# Fitting a helical minibinder to a cupin domain

A protein surface rich in prolines and aromatic rings offers few side chains for hydrogen bonding, so a binder must bury nonpolar groups against it while accommodating the polar atoms between them. Such a site was presented by the (S)-ureidoglycine aminohydrolase cupin domain-containing protein from Alphaproteobacteria. All structures and binding effects described here were model predictions, and experiments might show otherwise.

Target sequence: MYKVTDADLDQAPDLEFPFHPGSRFRAVNTGIDEPAAQINFEDFVKGQAITWTMPHDEVQYVVSGCAQITYHLPPLMQESATVVAGPGCVYLLPQGARIVWTVLSDEPFRHLCICWPNPAYPIPLAASVDGKKKQDQGTTL

Starting binder sequence: SLEELLEKVTKIILEVYKNSDDPEEEVAKTLEEELGMSEKQAKLQASLQVRFIEKLEKRANGNLSDDDLREYINRYVEAIMAFLMLAEQLSN

The 92-residue binder met the target mainly through its third and fourth helices. Each variant was made from the best design so far, initially the starting sequence, and compared with it. All mutations were in the binder.

## 1. Ala87Met

Carrying Ala87Met, the binder formed a predicted interaction with the target that roughly matched that of the starting design. Alanine, in helix 4, rested against the target's Pro122, and methionine did the same. The longer side chain found no new partner, which may explain the lack of benefit. Alanine was retained.

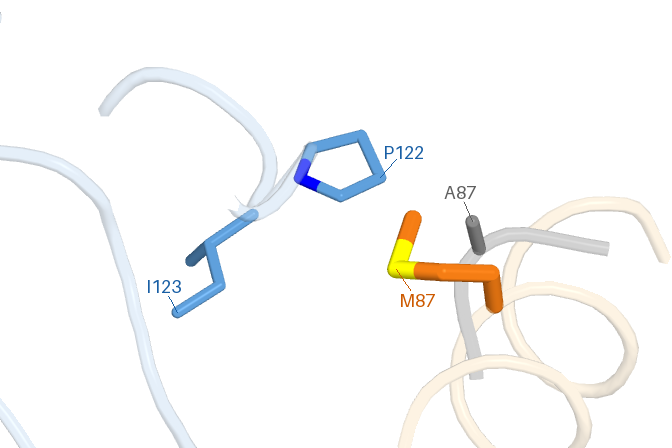
Ala87Met beside the target's Pro122 and Ile123, with the old side chain in gray, the new one in orange and target residues in blue. In every panel, a dashed line is a polar contact in that particular model; only those that persist from model to model count as bonds in the text.

## 2. Leu90Ala

In the model, Leu90Ala rendered the binder scarcely more or less sticky toward the target. Near the end of helix 4, alanine still reached the target's Leu15 and Pro124, as leucine had, suggesting that the extra carbons contributed little. The mutation was not kept.

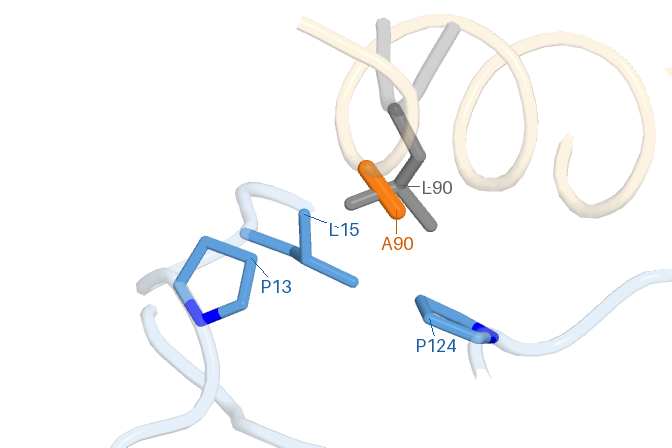
Leu90Ala with the target's Pro13, Leu15 and Pro124.

## 3. Leu6Arg and Leu86Lys

What Leu6Arg and Leu86Lys together produced was weaker predicted binding. In helix 1, Leu6 had lain against the target's Phe19, which arginine only grazed. In helix 4, Leu86 had nestled among the target's Leu15, Phe17, Pro18 and Phe25, of which lysine retained only Phe25.

Charged groups are costly to strip of water, and these nonpolar surroundings probably offered little in return. The loss could not be assigned to either mutation alone, and both were discarded.

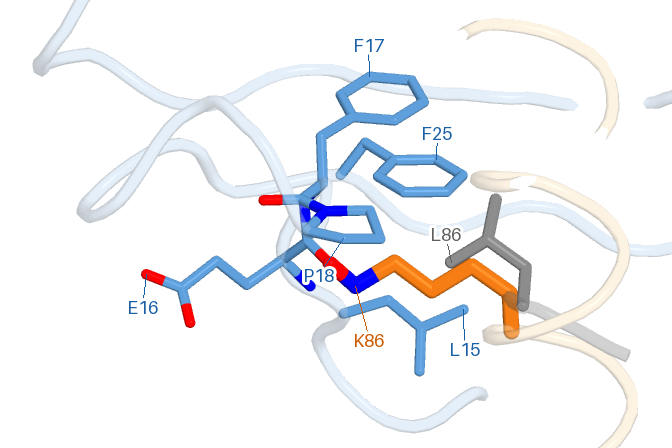
Leu86Lys with the target's Leu15, Glu16, Phe17, Pro18 and Phe25.

## 4. Gln41Trp and Leu86Phe

With Gln41Trp and Leu86Phe, the complex was predicted to hold about as firmly as before. Gln41, in helix 3, had only brushed the target's Pro119 and Ala120, whereas tryptophan formed a hydrogen bond to the Pro119 backbone and leaned on Pro122. Phe86 preserved all of leucine's nonpolar partners. The added contacts brought no net advantage, although opposing effects could have cancelled. Neither mutation was kept.

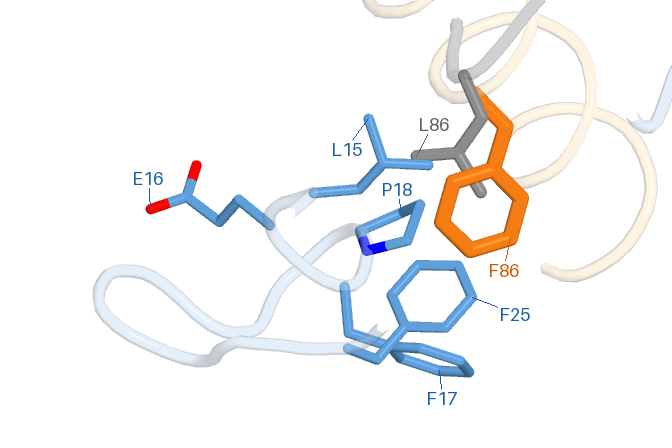
Leu86Phe with the target's Leu15, Glu16, Phe17, Pro18 and Phe25.

## 5. Leu2Tyr and Met85Tyr

For this binder, the combination of Leu2Tyr and Met85Tyr was computed to be essentially binding-neutral. Tyr2, in helix 1, kept leucine's contact with the target's Phe19 and added Pro18. In helix 4, Tyr85 lay against that same proline, as methionine had. Aromatic rings often stack well on proline, but here they seemed only to replace adequate packing, and the pair was set aside.

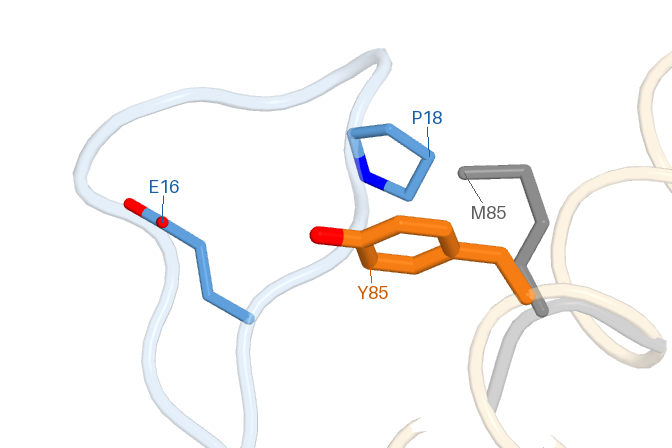
Met85Tyr with the target's Glu16 and Pro18.

## 6. Arg59Phe

Arg59Phe rendered the binder neither clearly more nor less potent at binding the target, according to the prediction. Arg59, in helix 3, had packed against the target's Leu73 and Pro75. Phenylalanine touched only Pro75, and the binder's neighboring Ala60 lost contact with that proline. In this arrangement the ring apparently served about as well as arginine's hydrocarbon stem. Arginine stayed.

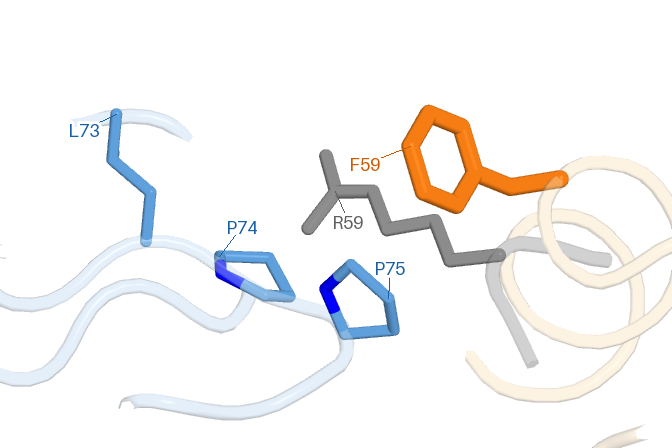
Arg59Phe with the target's Leu73, Pro74 and Pro75.

## 7. Arg59Trp

Carrying Arg59Trp, the binder was expected to interact with the target about as strongly as the best design so far. The indole settled on the target's Pro74 in place of Leu73 and Pro75, while the binder's Lys55 gained a hydrogen bond to the target's Gln95. The larger ring seemed to exchange one modest contact surface for another, and it was not adopted.

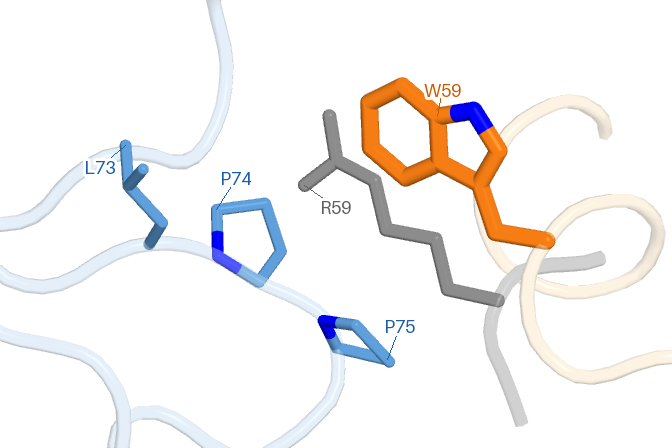
Arg59Trp with the target's Leu73, Pro74 and Pro75.

## 8. Phe52Tyr and Phe83Leu

Together, Phe52Tyr and Phe83Leu made the modelled binder stickier toward the target. In helix 3, Tyr52 lay over the target's Gln95 and Gly96, just as phenylalanine had. In helix 4, Leu83 retained the target's Trp52 and Tyr121 but no longer reached Ile123. The binder's Leu86 also lost touch with the target's Leu15.

These contacts did not explain the gain. A hydroxyl might have suited the polar surroundings of the target's Gln95, or the smaller leucine might have let helix 4 seat more comfortably. Both mutations were carried forward in the new best design so far.

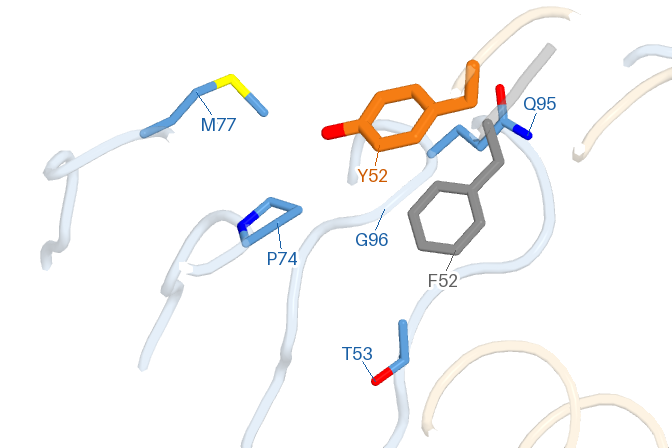
Phe52Tyr with the target's Thr53, Pro74, Met77, Gln95 and Gly96.

## 9. Glu78Asp

What Glu78Asp produced was practically unaltered predicted binding. In the updated design, Glu78 of helix 4 touched the target's Phe19 and formed a salt bridge with its Arg98. Aspartate, shorter by a methylene group, kept the packing but lost the bridge.

Elsewhere, some packing disappeared, while the binder's Arg59 gained a hydrogen bond to the target's Pro74 backbone. The salt bridge was therefore either worth little or compensated for. Glutamate was retained.

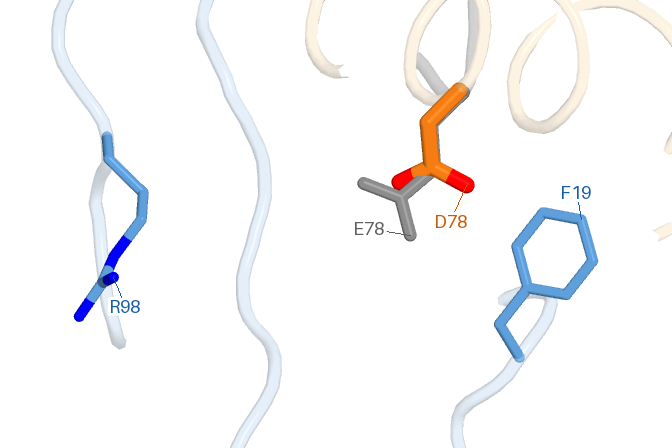
Glu78Asp with the target's Phe19 and Arg98.

## 10. Gln41Leu

After Gln41Leu, the computed complex remained about as stable as before. Gln41 had by now formed a hydrogen bond to the target's Pro119 backbone. Leucine's side chain could not supply this bond and made only glancing contact, although the binder's Leu56 gained packing against the target's Pro74. The bond appeared dispensable, perhaps because water could satisfy the same backbone oxygen. The mutation was not kept.

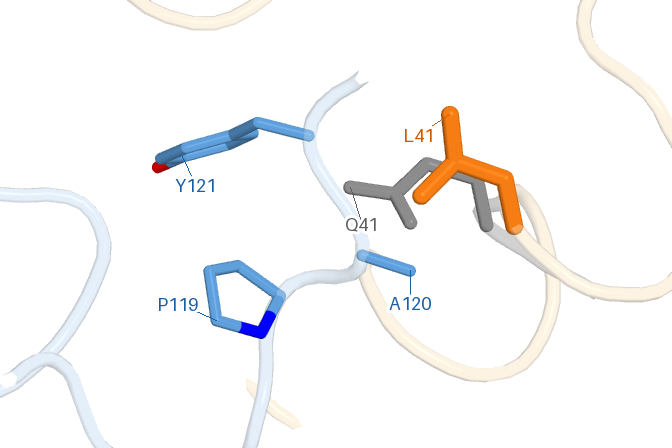
Gln41Leu with the target's Pro119, Ala120 and Tyr121.

## 11. Arg59Phe with Tyr52 and Leu83 present

For this binder, Arg59Phe was predicted to hinder binding. Arginine now rested against the target's Met77, and phenylalanine gave up that contact for Pro75. The same mutation had been neutral in the starting design, so its effect depended on the background. Possibly the flexible arginine could adapt to a subtly altered interface where the rigid ring could not. Arginine again stayed.

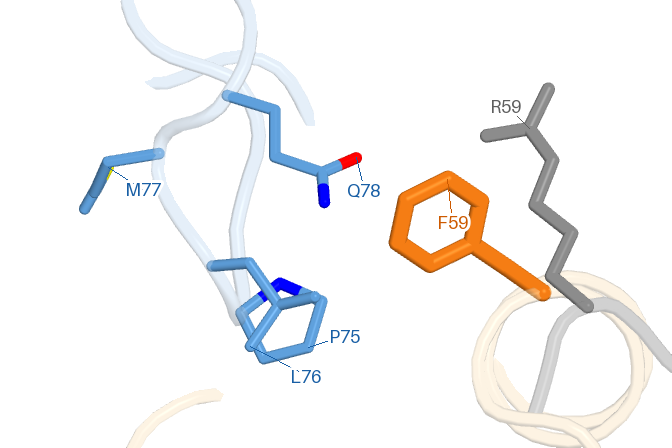
Arg59Phe with the target's Pro75, Leu76, Met77 and Gln78.

## 12. Ala82Trp

Ala82Trp rendered the binder less potent at binding the target in the prediction. Ala82, in helix 4, had touched the target's Pro18 and Trp52. Tryptophan additionally reached Phe17 and Phe25, but the binder shifted on the target and its Leu86 lost contact with Pro18. The indole was probably too bulky for the space, gaining neighbors at the expense of the overall fit. It was discarded.

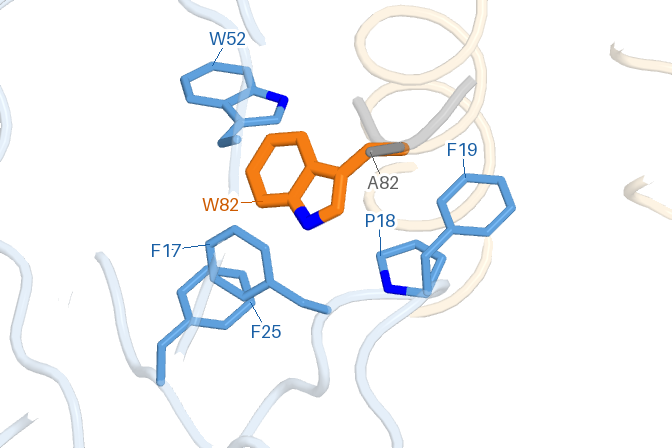
Ala82Trp with the target's Phe17, Pro18, Phe19, Phe25 and Trp52.

## 13. Tyr52Met

Carrying Tyr52Met, the binder formed a weaker predicted interaction than the best design so far. Methionine still touched the target's Gln95 and Gly96, and the binder's Arg51 even gained a salt bridge to the target's Asp57 and a hydrogen bond to Gln95. The contacts alone thus gave no reason for the decline. A flat ring may have covered the exposed backbone at glycine better than a flexible chain could, and tyrosine was retained.

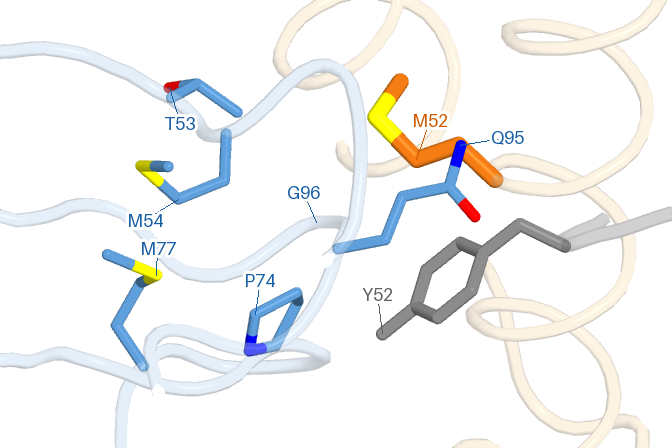
Tyr52Met with the target's Thr53, Met54, Pro74, Met77, Gln95 and Gly96.

## 14. Ala79Ile

In the model, Ala79Ile left the binder less sticky toward the target. Ala79, in helix 4, sat against the target's Trp52, and isoleucine added a contact with Pro55. However, the binder's Arg75 and Glu78 both disengaged from the target's Arg98, removing packing and the salt bridge along with a like-charge pairing.

Since Glu78Asp had lost that bridge without evident penalty, crowding of a close approach by the branched side chain seemed the likelier cause. Alanine stayed.

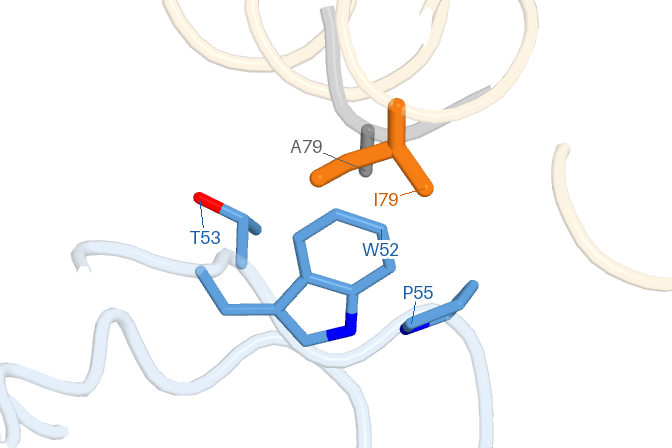
Ala79Ile with the target's Trp52, Thr53 and Pro55.

## 15. Leu86Ile

What Leu86Ile produced was tighter predicted binding. Both residues packed against the target's Phe17, Pro18 and Phe25, so the gain did not come from new partners. Isoleucine has the same volume as leucine but branches closer to the backbone, and this shape may have fitted the nonpolar patch more snugly. Ile86 was carried forward.

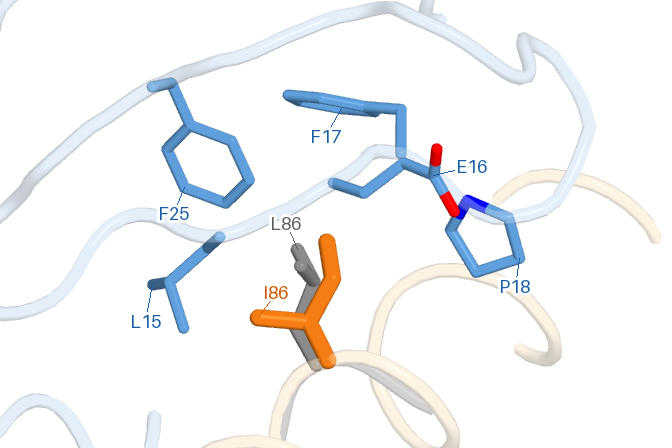
Leu86Ile with the target's Leu15, Glu16, Phe17, Pro18 and Phe25.

## 16. Ala82Ile

Owing to Ala82Ile, the modelled complex strengthened. Alanine in this background touched the target's Pro18, Phe19 and Trp52, and isoleucine kept these while extending to Phe17. The backbone of the binder's Ala79 also gained a hydrogen bond to the target's Trp52, although the binder's Met81 lost contact with Phe19.

The pocket apparently had room for more than a methyl group but less than an indole. Ile82 joined the best design so far.

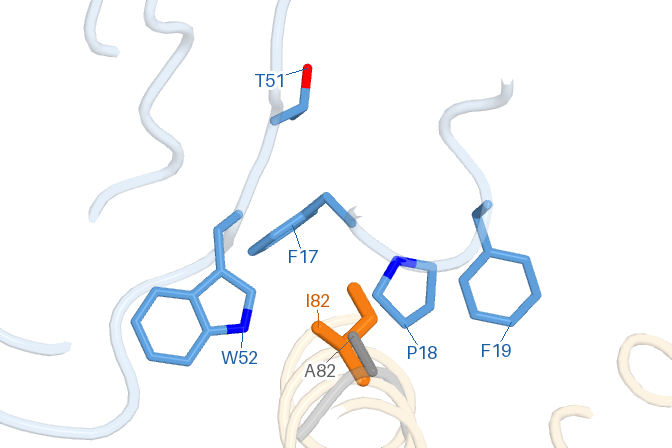
Ala82Ile with the target's Phe17, Pro18, Phe19, Thr51 and Trp52.

## 17. Tyr72Gln and Tyr76Phe

For this binder, Tyr72Gln and Tyr76Phe together were predicted to hinder binding severely. In helix 4, Tyr72 had only skimmed the target's Gln95 and Gly96, whereas glutamine hydrogen-bonded to the Pro75 backbone and touched Met77. Phe76 kept tyrosine's contact with the target's Pro55 and added Gln95 and Gly96.

Helix 3, meanwhile, gained packing on the target's Pro75 but lost other attachments. The binder's Leu44 left Pro119, and its Leu48 lost both Pro117 and a backbone hydrogen bond to Gln95. This rearrangement plausibly outweighed the local gains, though neither mutation could be singled out. Both were discarded.

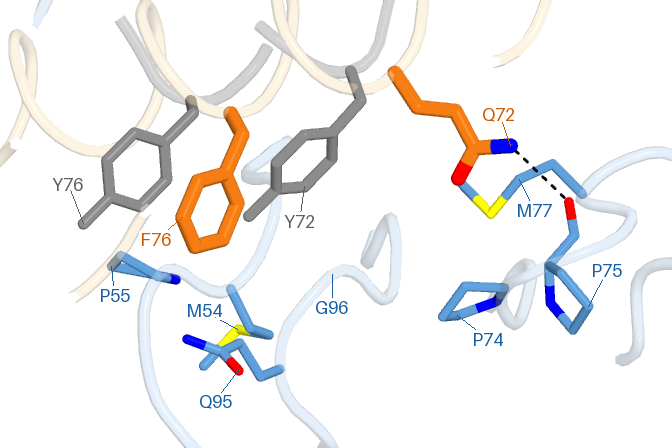
Tyr76Phe and Tyr72Gln with the target's Met54, Pro55, Pro74, Pro75, Met77, Gln95 and Gly96.

## The resulting design

The best design overall was variant 16, carrying Phe52Tyr, Ala82Ile, Phe83Leu and Leu86Ile. Its predicted binding was far better than that of the starting design, and its interface was modelled with confidence.

Final binder sequence: SLEELLEKVTKIILEVYKNSDDPEEEVAKTLEEELGMSEKQAKLQASLQVRYIEKLEKRANGNLSDDDLREYINRYVEAIMILLMIAEQLSN

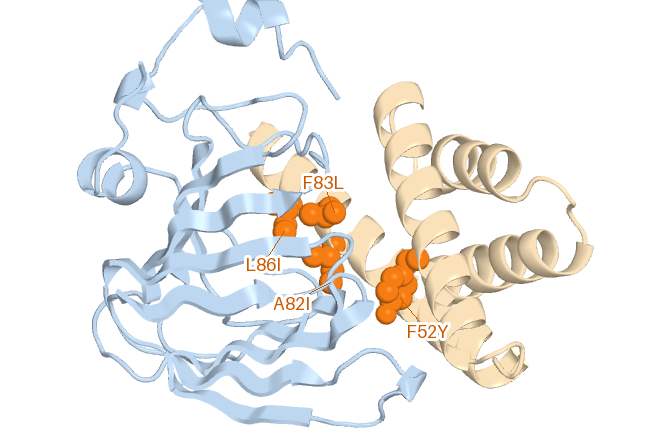
The whole final complex, with the target in pale blue, the binder in pale orange and the side chains that differ from the start as orange spheres.

## What this target asks of a binder

The predictions favored well-fitted aliphatic side chains on helix 4, facing the target's Phe17, Pro18, Phe19, Phe25 and Trp52. Isoleucine suited binder positions 82 and 86, while position 79 did better as alanine. Leucine at 83, against the target's Trp52 and Tyr121, was favored jointly with tyrosine at 52, over the target's Gln95 and Gly96.

The models also supported preserving Leu44 and Leu48 against the target's Pro119 and Pro117, the pair Tyr72 and Tyr76, and, in the improved background, Arg59. Binder positions 41, 78, 87 and 90 tolerated the replacements tried, with no predicted gain.

The predictions disfavored excess bulk at binder positions 79 and 82, methionine in place of Tyr52, and charges introduced together at the nonpolar positions 6 and 86. Overall, they rewarded side chains that fitted the available space without displacing the helices, while extra contacts alone were a poor guide.